The binder covers a largely hydrophobic surface on its target, a PH domain-containing protein from Pseudomonadota. The surface consists of an exposed strand edge, the face of the sheet beside it, and a loop rich in aromatic side chains.

Target sequence: MEKPLIVTLEAAFAGFTFLPWFAWASNSLNPKLILHADHVEYRVLRTRTRPYGEIARVDYRKAPGTENVVLEFHGAKTTFIANTGLVRRAREAITLLHQQGCPLSERAQALLLPSGP

Starting design, an 88-residue minibinder: NAGNIEAFNLGGKVFFAQFFPYPSPEEEDKIMAALAKELAENLGPELNKEFKDALAAAKAKTDPKEKMKAFKEVVKKYAVMLYLKLEQ

Modelled complex:
């Protein structure tokens, strides 16, 4: 049985690719980011799934108190933002996304380098 | 503390906003033009006019703190309305 990576999240937000400084969430619900063998499972409002091939870019965004993994999807303007709370959690998720063939932003790539944050 | 998280109301529901570092003035203009384009295409010219008027009112403020507060209010309202439309 293949083991999915269940990424521990402090929160999850929705955003837009063209509006990177703003994200939002409703006042409810358990955030979710689970990296399965052939697809990602995630939740802000309702649970969604997508094959890894639909991920157009994985980004890393840091703000005071947050360590965020950002998923951008082909043909979509909406994004998923997962606040992992710890850089170690963000690095682990981004490492697996990279191993699954997802394109990484410069910030996400830098996080995986030995001298990265 | 999850950083710059603010609660806000829209349409009788409570939402939470997360703000990341604010863009440069040049990037700000591009971002707001992109939002205006999406509002026009998905929610129609009337709502887009409301957005542009609200944005202009925010830009007209002279106090930097009040200007930023007004920009955040405009973005919270119209970006969430757009998201809900696109996710229907």
């Amino acid at each position: 049985m293949e083991k999915p990576l269940i990424v521990t999240l402090e929160a999850a937000f929705a955003g837009f690719t063209f509006l990177p400084w703003f994200a939002w969430a409703s006042n409810s619900l358990n955030p979710k980011l689970i990296l399965h063998a052939d697809h990602v499972e995630y939740r802000v409002l309702r649970t969604r799934t997508r094959p890894y091939g639909e991920i157009a870019r994985v980004d890393y965004r840091k703000a005071p108190g947050t360590e965020n993994v950002v998923l951008e999807f082909h043909g979509a303007k909406t994004t998923f933002i997962a606040n992992t709370g710890l850089v170690r959690r963000a690095r682990e998720a981004i490492t697996l996304l990279h191993q699954q063939g997802c394109p990484l932003s410069e910030r996400a790539q830098a996080l995986l380098l030995p001298s990265g944050p | 503390n999850a950083g710059n998280i603010e609660a806000f109301n829209l349409g009788g529901k409570v939402f939470f906003a997360q703000f990341f570092p604010y863009p440069s003035p040049e990037e700000e203009d591009k971002i707001m033009a992109a939002l205006a384009k999406e509002l026009a295409e998905n929610l129609g010219p009337e709502l887009n006019k409301e957005f542009k008027d609200a944005l202009a009112a925010a830009k007209a403020k002279t106090d930097p703190k009040e200007k930023m507060k007004a920009f955040k209010e405009v973005v919270k309202k119209y970006a969430v309305m757009l998201y809900l439309k696109l996710e229907q």

The binder's second strand pairs with the target's backbone at A23 and A25. Its first helix lies against the target loop at F18, L19 and P20, and its third helix covers target F16, F22 and W24. Nothing here has been tested at the bench: the structures and all changes in binding are a model's predictions. Each variant is made from the running best, initially the starting design, and compared with it.

What does V14T, on the binder's second strand, do? It is predicted to be harmless but no help, and is not kept. Threonine has much the same shape as valine, and both merely graze target S26 and N27, so the added hydroxyl probably has little to act on.

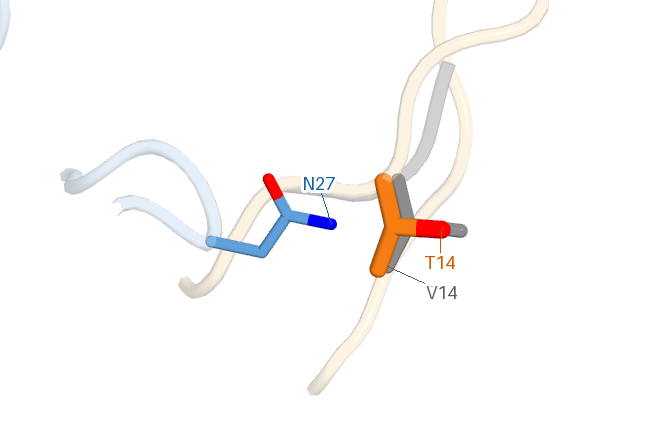
V14T beside target N27, with the old side chain in gray, the new one in orange and the target in blue. The close-ups each come from a single predicted structure, whose polar contacts are dashed; the description keeps to bonds found in a majority of the models.

How does N4M, in the loop at the binder's N terminus, fare? Predicted binding is about the same, and N4 stays. The asparagine only brushes target P64, and methionine finds no lasting partner. A hydrophobic side chain presumably earns nothing unless it has somewhere to be buried.

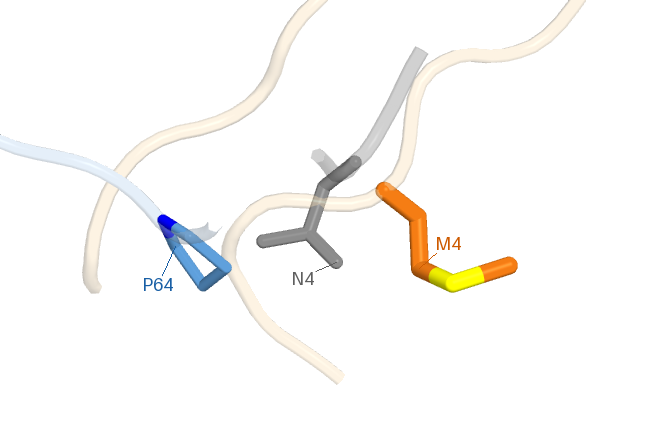
N4M near target P64.

What follows from P21G, in the loop after the binder's second strand? The variant is expected to bind about as well as the running best, and is set aside. Proline skims target W21 and K62, while glycine skims only W21. Elsewhere, binder I31 and M32 gain contact with W21 as binder I5 and Q18 lose target F13, changes that may offset each other.

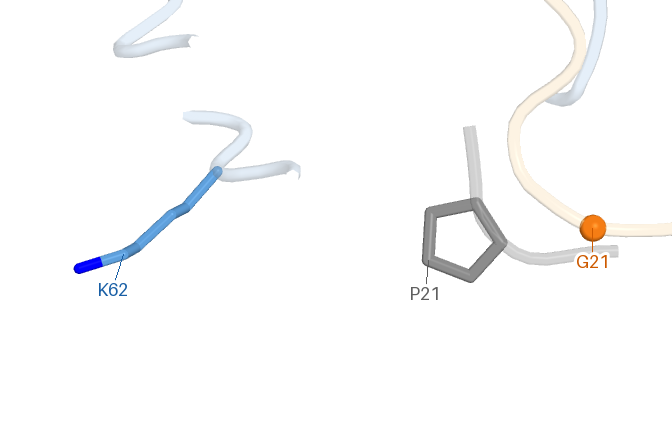
P21G near target K62.

Does V80L, on the binder's third helix, make a difference? It is predicted to be neutral, so valine remains. Valine rests against target F22 and W24, whereas the longer leucine meets only W24. The extra carbon adds no partner, and the lost contact appears dispensable.

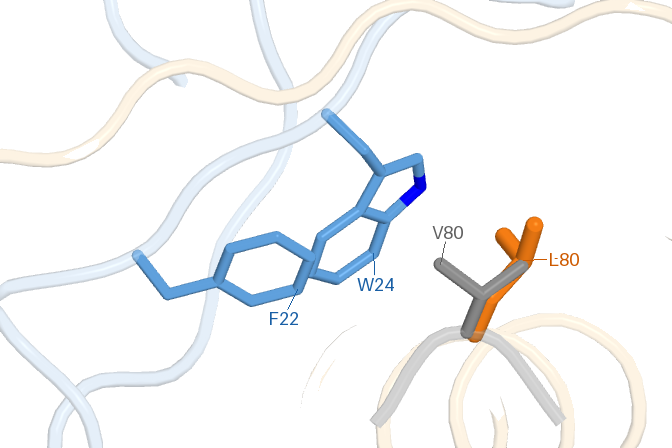
V80L with target F22 and W24.

What happens when F16R puts a charge on the binder's second strand? The edit is predicted to be harmless, though with no gain it is not adopted. Like phenylalanine, arginine lies against target N27 and makes a main-chain hydrogen bond to target A25. That bond requires no particular side chain, which likely explains the tolerance.

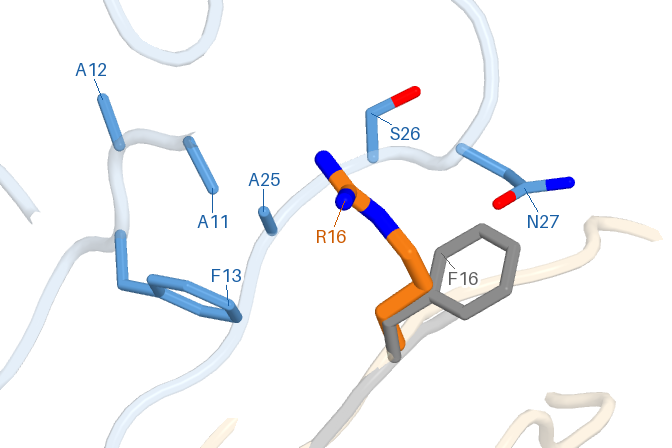
F16R among target F13, A25, S26 and N27.

How do N1S at the binder's N terminus, F15Y on its second strand and P21Y in the following loop work together? They are predicted to diminish binding, and are dropped. Y15 keeps the phenylalanine's contacts with target W24 and S26, and the other edited positions stay at the fringe. Elsewhere, binder I5 loses target F13, P23 loses target W21 and I31 loses target L19, but new contacts also form, so no single cause stands out.

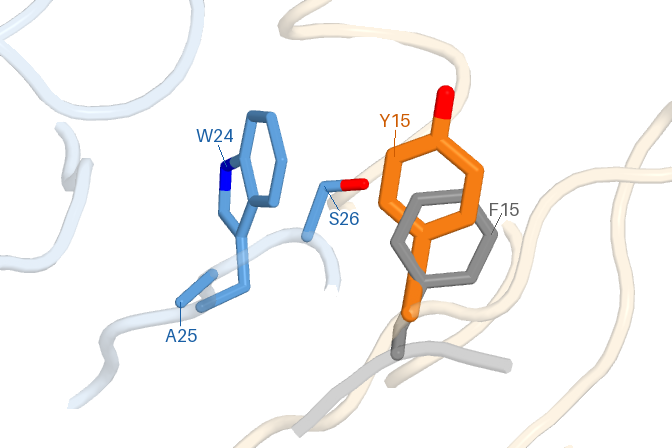
F15Y beside target W24, A25 and S26.

What is the effect of L82F, on the binder's third helix? This variant is expected to be a weaker binder, so leucine stays. Leucine touches target F16, and phenylalanine reaches target F18 as well. However, binder I31 parts from target P20 and binder V75 from target L19. The bulkier ring may unsettle the fit around the target loop more than its added contact is worth.

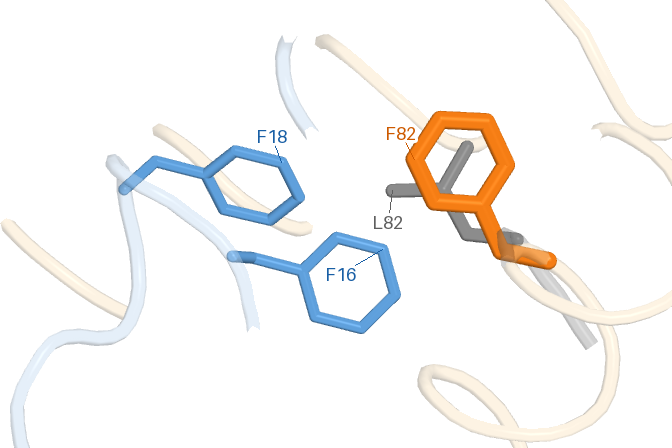
L82F against target F16 and F18.

What comes of I5K on the binder's first strand, combined with K76L and A79E on its third helix? The set is predicted to be harmful and is not carried forward. K5 still meets target F13, and L76 adds target W24 to the lysine's contact with F22. Where the small A79 touched target F22, glutamate pushes in among target F16, L19, F22 and W24. Burying a carboxylate in such oily surroundings is a plausible cause, although no variant tests it alone.

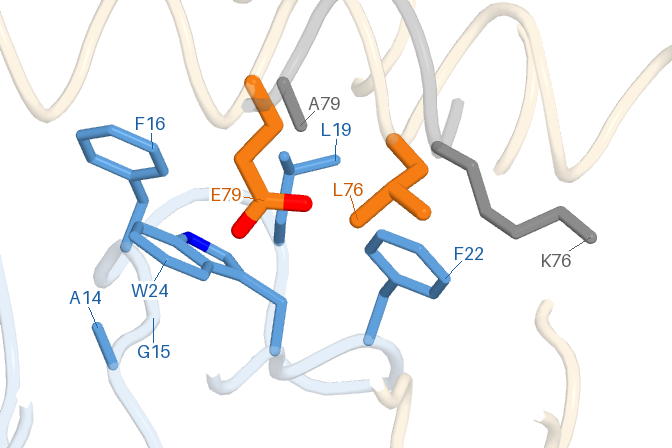
A79E and K76L among target F16, L19, F22 and W24.

How does the binder respond to F19P on its second strand plus L84Y on its third helix? The pair is predicted to diminish binding, and the running best stands. F19 lies against target W21 and F22, and proline trades these for A23. Y84 reaches target L45, where leucine only grazed W24. The binder also shifts, and its F16 loses the backbone hydrogen bond to target A25. Proline lacks an amide hydrogen and fits strands poorly, making it the likelier culprit, though the edits are not separated.

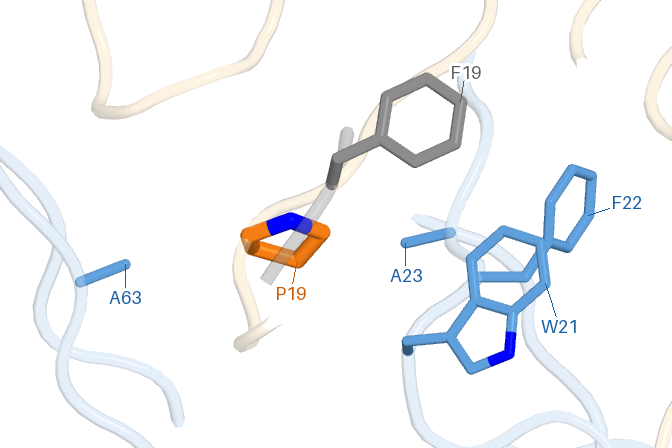
F19P with target W21, F22, A23 and A63.

What about F19T, F20I and Y22F, running from the binder's second strand into the next loop? A weaker binder is expected, and none of the edits is kept. T19 scarcely reaches target W21 and F22, which the ring covered. I20 retains its contact and backbone hydrogen bond with target W21 but gives up R61, A63 and N68. Binder position 22 also loses its hold on W21. The shrunken contact surface probably accounts for the result, but the blame cannot be divided.

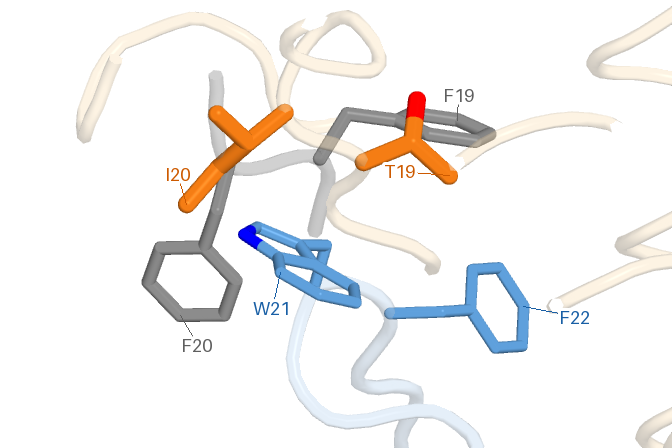
F20I and F19T beside target W21 and F22, with the old binder overlaid on the new pose.

Do F16M on the binder's second strand and A34V on its first helix change anything? Together they are predicted to boost binding, and the variant becomes the running best. Methionine keeps the backbone bond to target A25 while letting go of N27. Valine, like alanine, meets target F18, but offers the ring more hydrocarbon. Binder F71 also comes into contact with target W21. A snugger fit around the target loop is a reasonable reading, though neither edit can be credited alone.

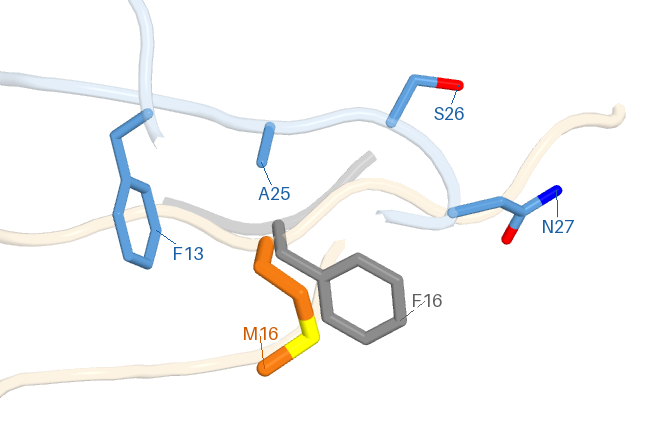
F16M among target F13, A25, S26 and N27.

What does Y83H, on the binder's third helix, do? It is predicted to diminish binding sharply, so tyrosine is retained. Both side chains touch target A14, F16, W24 and T78, so the partners alone do not explain the drop. Histidine is smaller and more polar, and may fill this mostly hydrophobic hollow poorly while costing more to take out of water. Farther off, binder Y22 loses target W21.

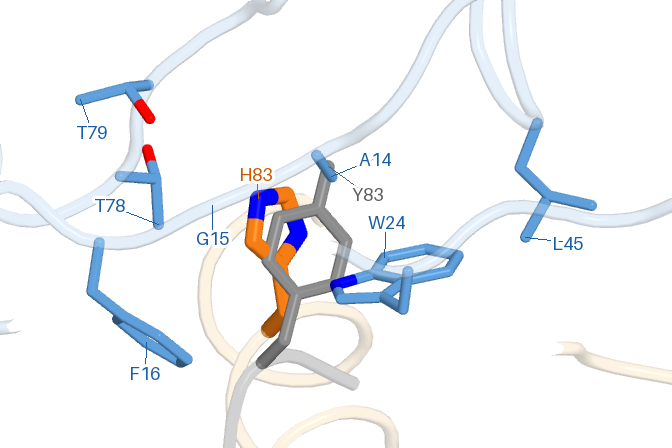
Y83H surrounded by target A14, F16, W24 and T78.

How does N4G in the binder's N-terminal loop fare alongside M16Y and Q18M on its second strand? The variant is expected to be a stronger binder and takes over as the running best. G4 remains peripheral, and Y16 preserves the backbone bond to target A25. At position 18, glutamine touched target F13 and paired with the backbone of A23. Methionine does both and also nestles against target A23, A63, T66 and N68, while binder F20 gains target K62. The flexible, nonpolar methionine seems the best explanation, although it arrives with other edits.

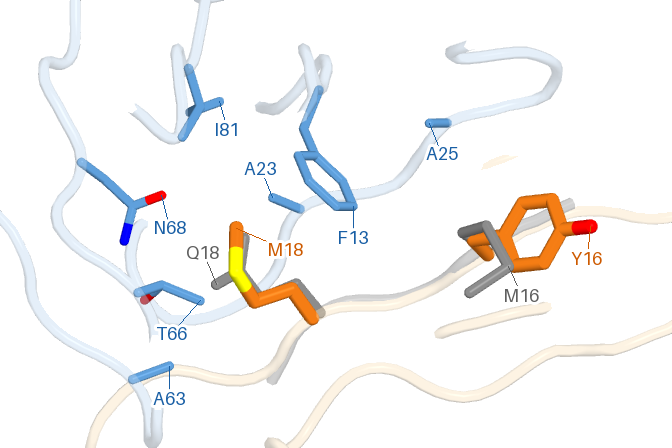
Q18M and M16Y with target F13, A23, A25, A63, T66 and N68.

What happens when I31V removes a methyl group from the binder's first helix? The edit is predicted to be helpful and joins the running best. Isoleucine touches target F18 and L19, and valine keeps both while adding W21. Binder L84 also settles against target W24. The shorter side chain may let the helix seat more comfortably on the target loop.

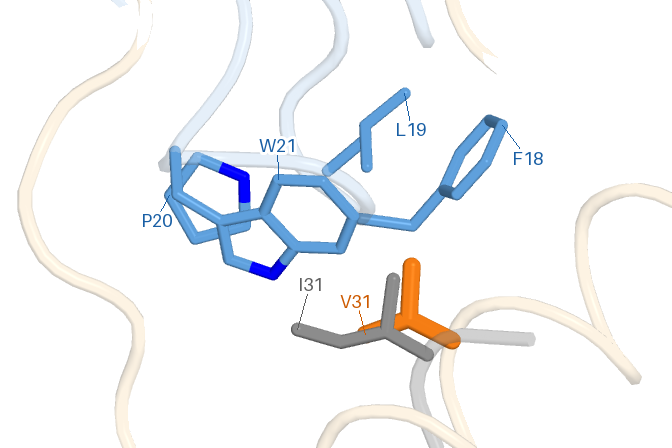
I31V against target F18, L19, P20 and W21.

What results from Y16F, M18Q and V31I, which restore starting residues on the binder's second strand and first helix? They are predicted to be very harmful, and the running best is unchanged. The backbone bonds survive, but binder F16 loses target N27, I31 loses target F18, and Q18 gives up all of the methionine's packing against target F13, A23, A63, T66 and N68. This supports the value of M18 and V31 without isolating either, and suggests that strand pairing needs side-chain packing to back it up.

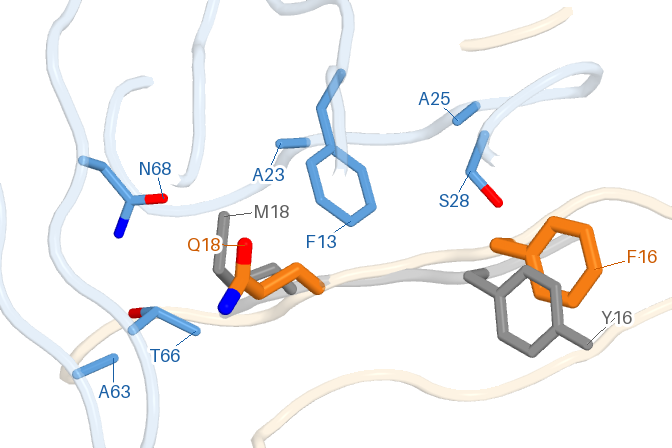
M18Q and Y16F with target F13, A23, A25, A63, T66 and N68.

How do G3W, near the binder's N terminus, and F20W, just past its second strand, turn out? The variant is expected to be a much weaker binder and is discarded. W3 lies against target A63 and P64, where glycine only brushed P64. W20 keeps the backbone bond to target W21, but its ring moves to A23 and I81, leaving W21, R61, K62, A63 and N68. The binder shifts, and its M18 loses target A63 and T66. The large rings may crowd a region that was already well filled, though either could be responsible.

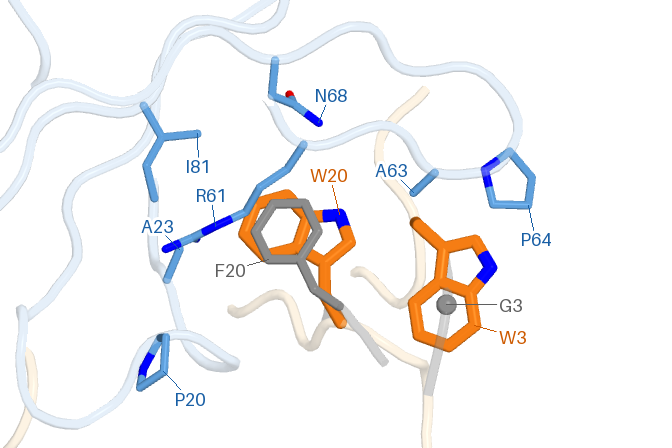
F20W and G3W among target A23, R61, A63, P64, N68 and I81.

The best design overall carries N4G, F16Y, Q18M, I31V and A34V. It is expected to be a much stronger binder than the starting design, and its interface is modelled with confidence.

Final sequence: NAGGIEAFNLGGKVFYAMFFPYPSPEEEDKVMAVLAKELAENLGPELNKEFKDALAAAKAKTDPKEKMKAFKEVVKKYAVMLYLKLEQ

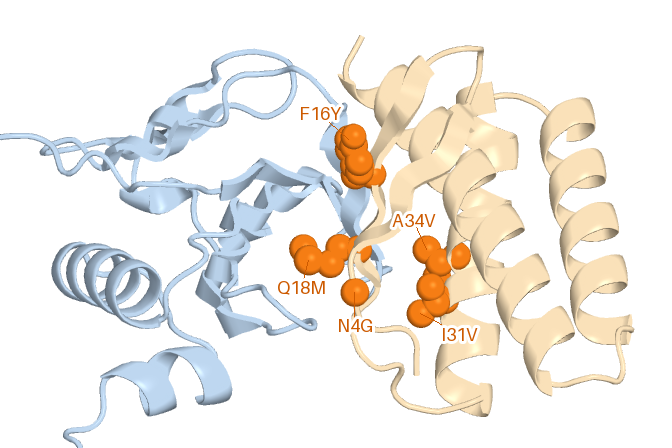
The final complex, with the target in pale blue, the binder in pale orange and side chains that differ from the start as orange spheres.

Against this target, the predictions favor a binder whose positions 16, 18 and 20 pair with the backbone of target A25, A23 and W21. Position 16 accepts varied side chains, while the best results come with methionine at 18, reaching toward target A63, T66 and N68, and phenylalanines at 19 and 20. On the first helix, compact valines at 31 and 34 suit the target loop around F18. On the third helix, the favored set is a small alanine at 79, leucine at 82 and especially tyrosine at 83, together covering target F16, F22 and W24. Salt bridges from binder E38 to target K77 and from binder E87 to target R48 border this hydrophobic core, though no edit tests them.

The predictions argue against histidine at binder position 83 and phenylalanine at 82. With less certainty, because the edits come in groups, they also discourage proline in the pairing strand, a buried charge at 79, and either a smaller or a larger side chain at 20. Single edits at the fringe, at binder positions 4, 14 and 21, leave predicted binding much as it is.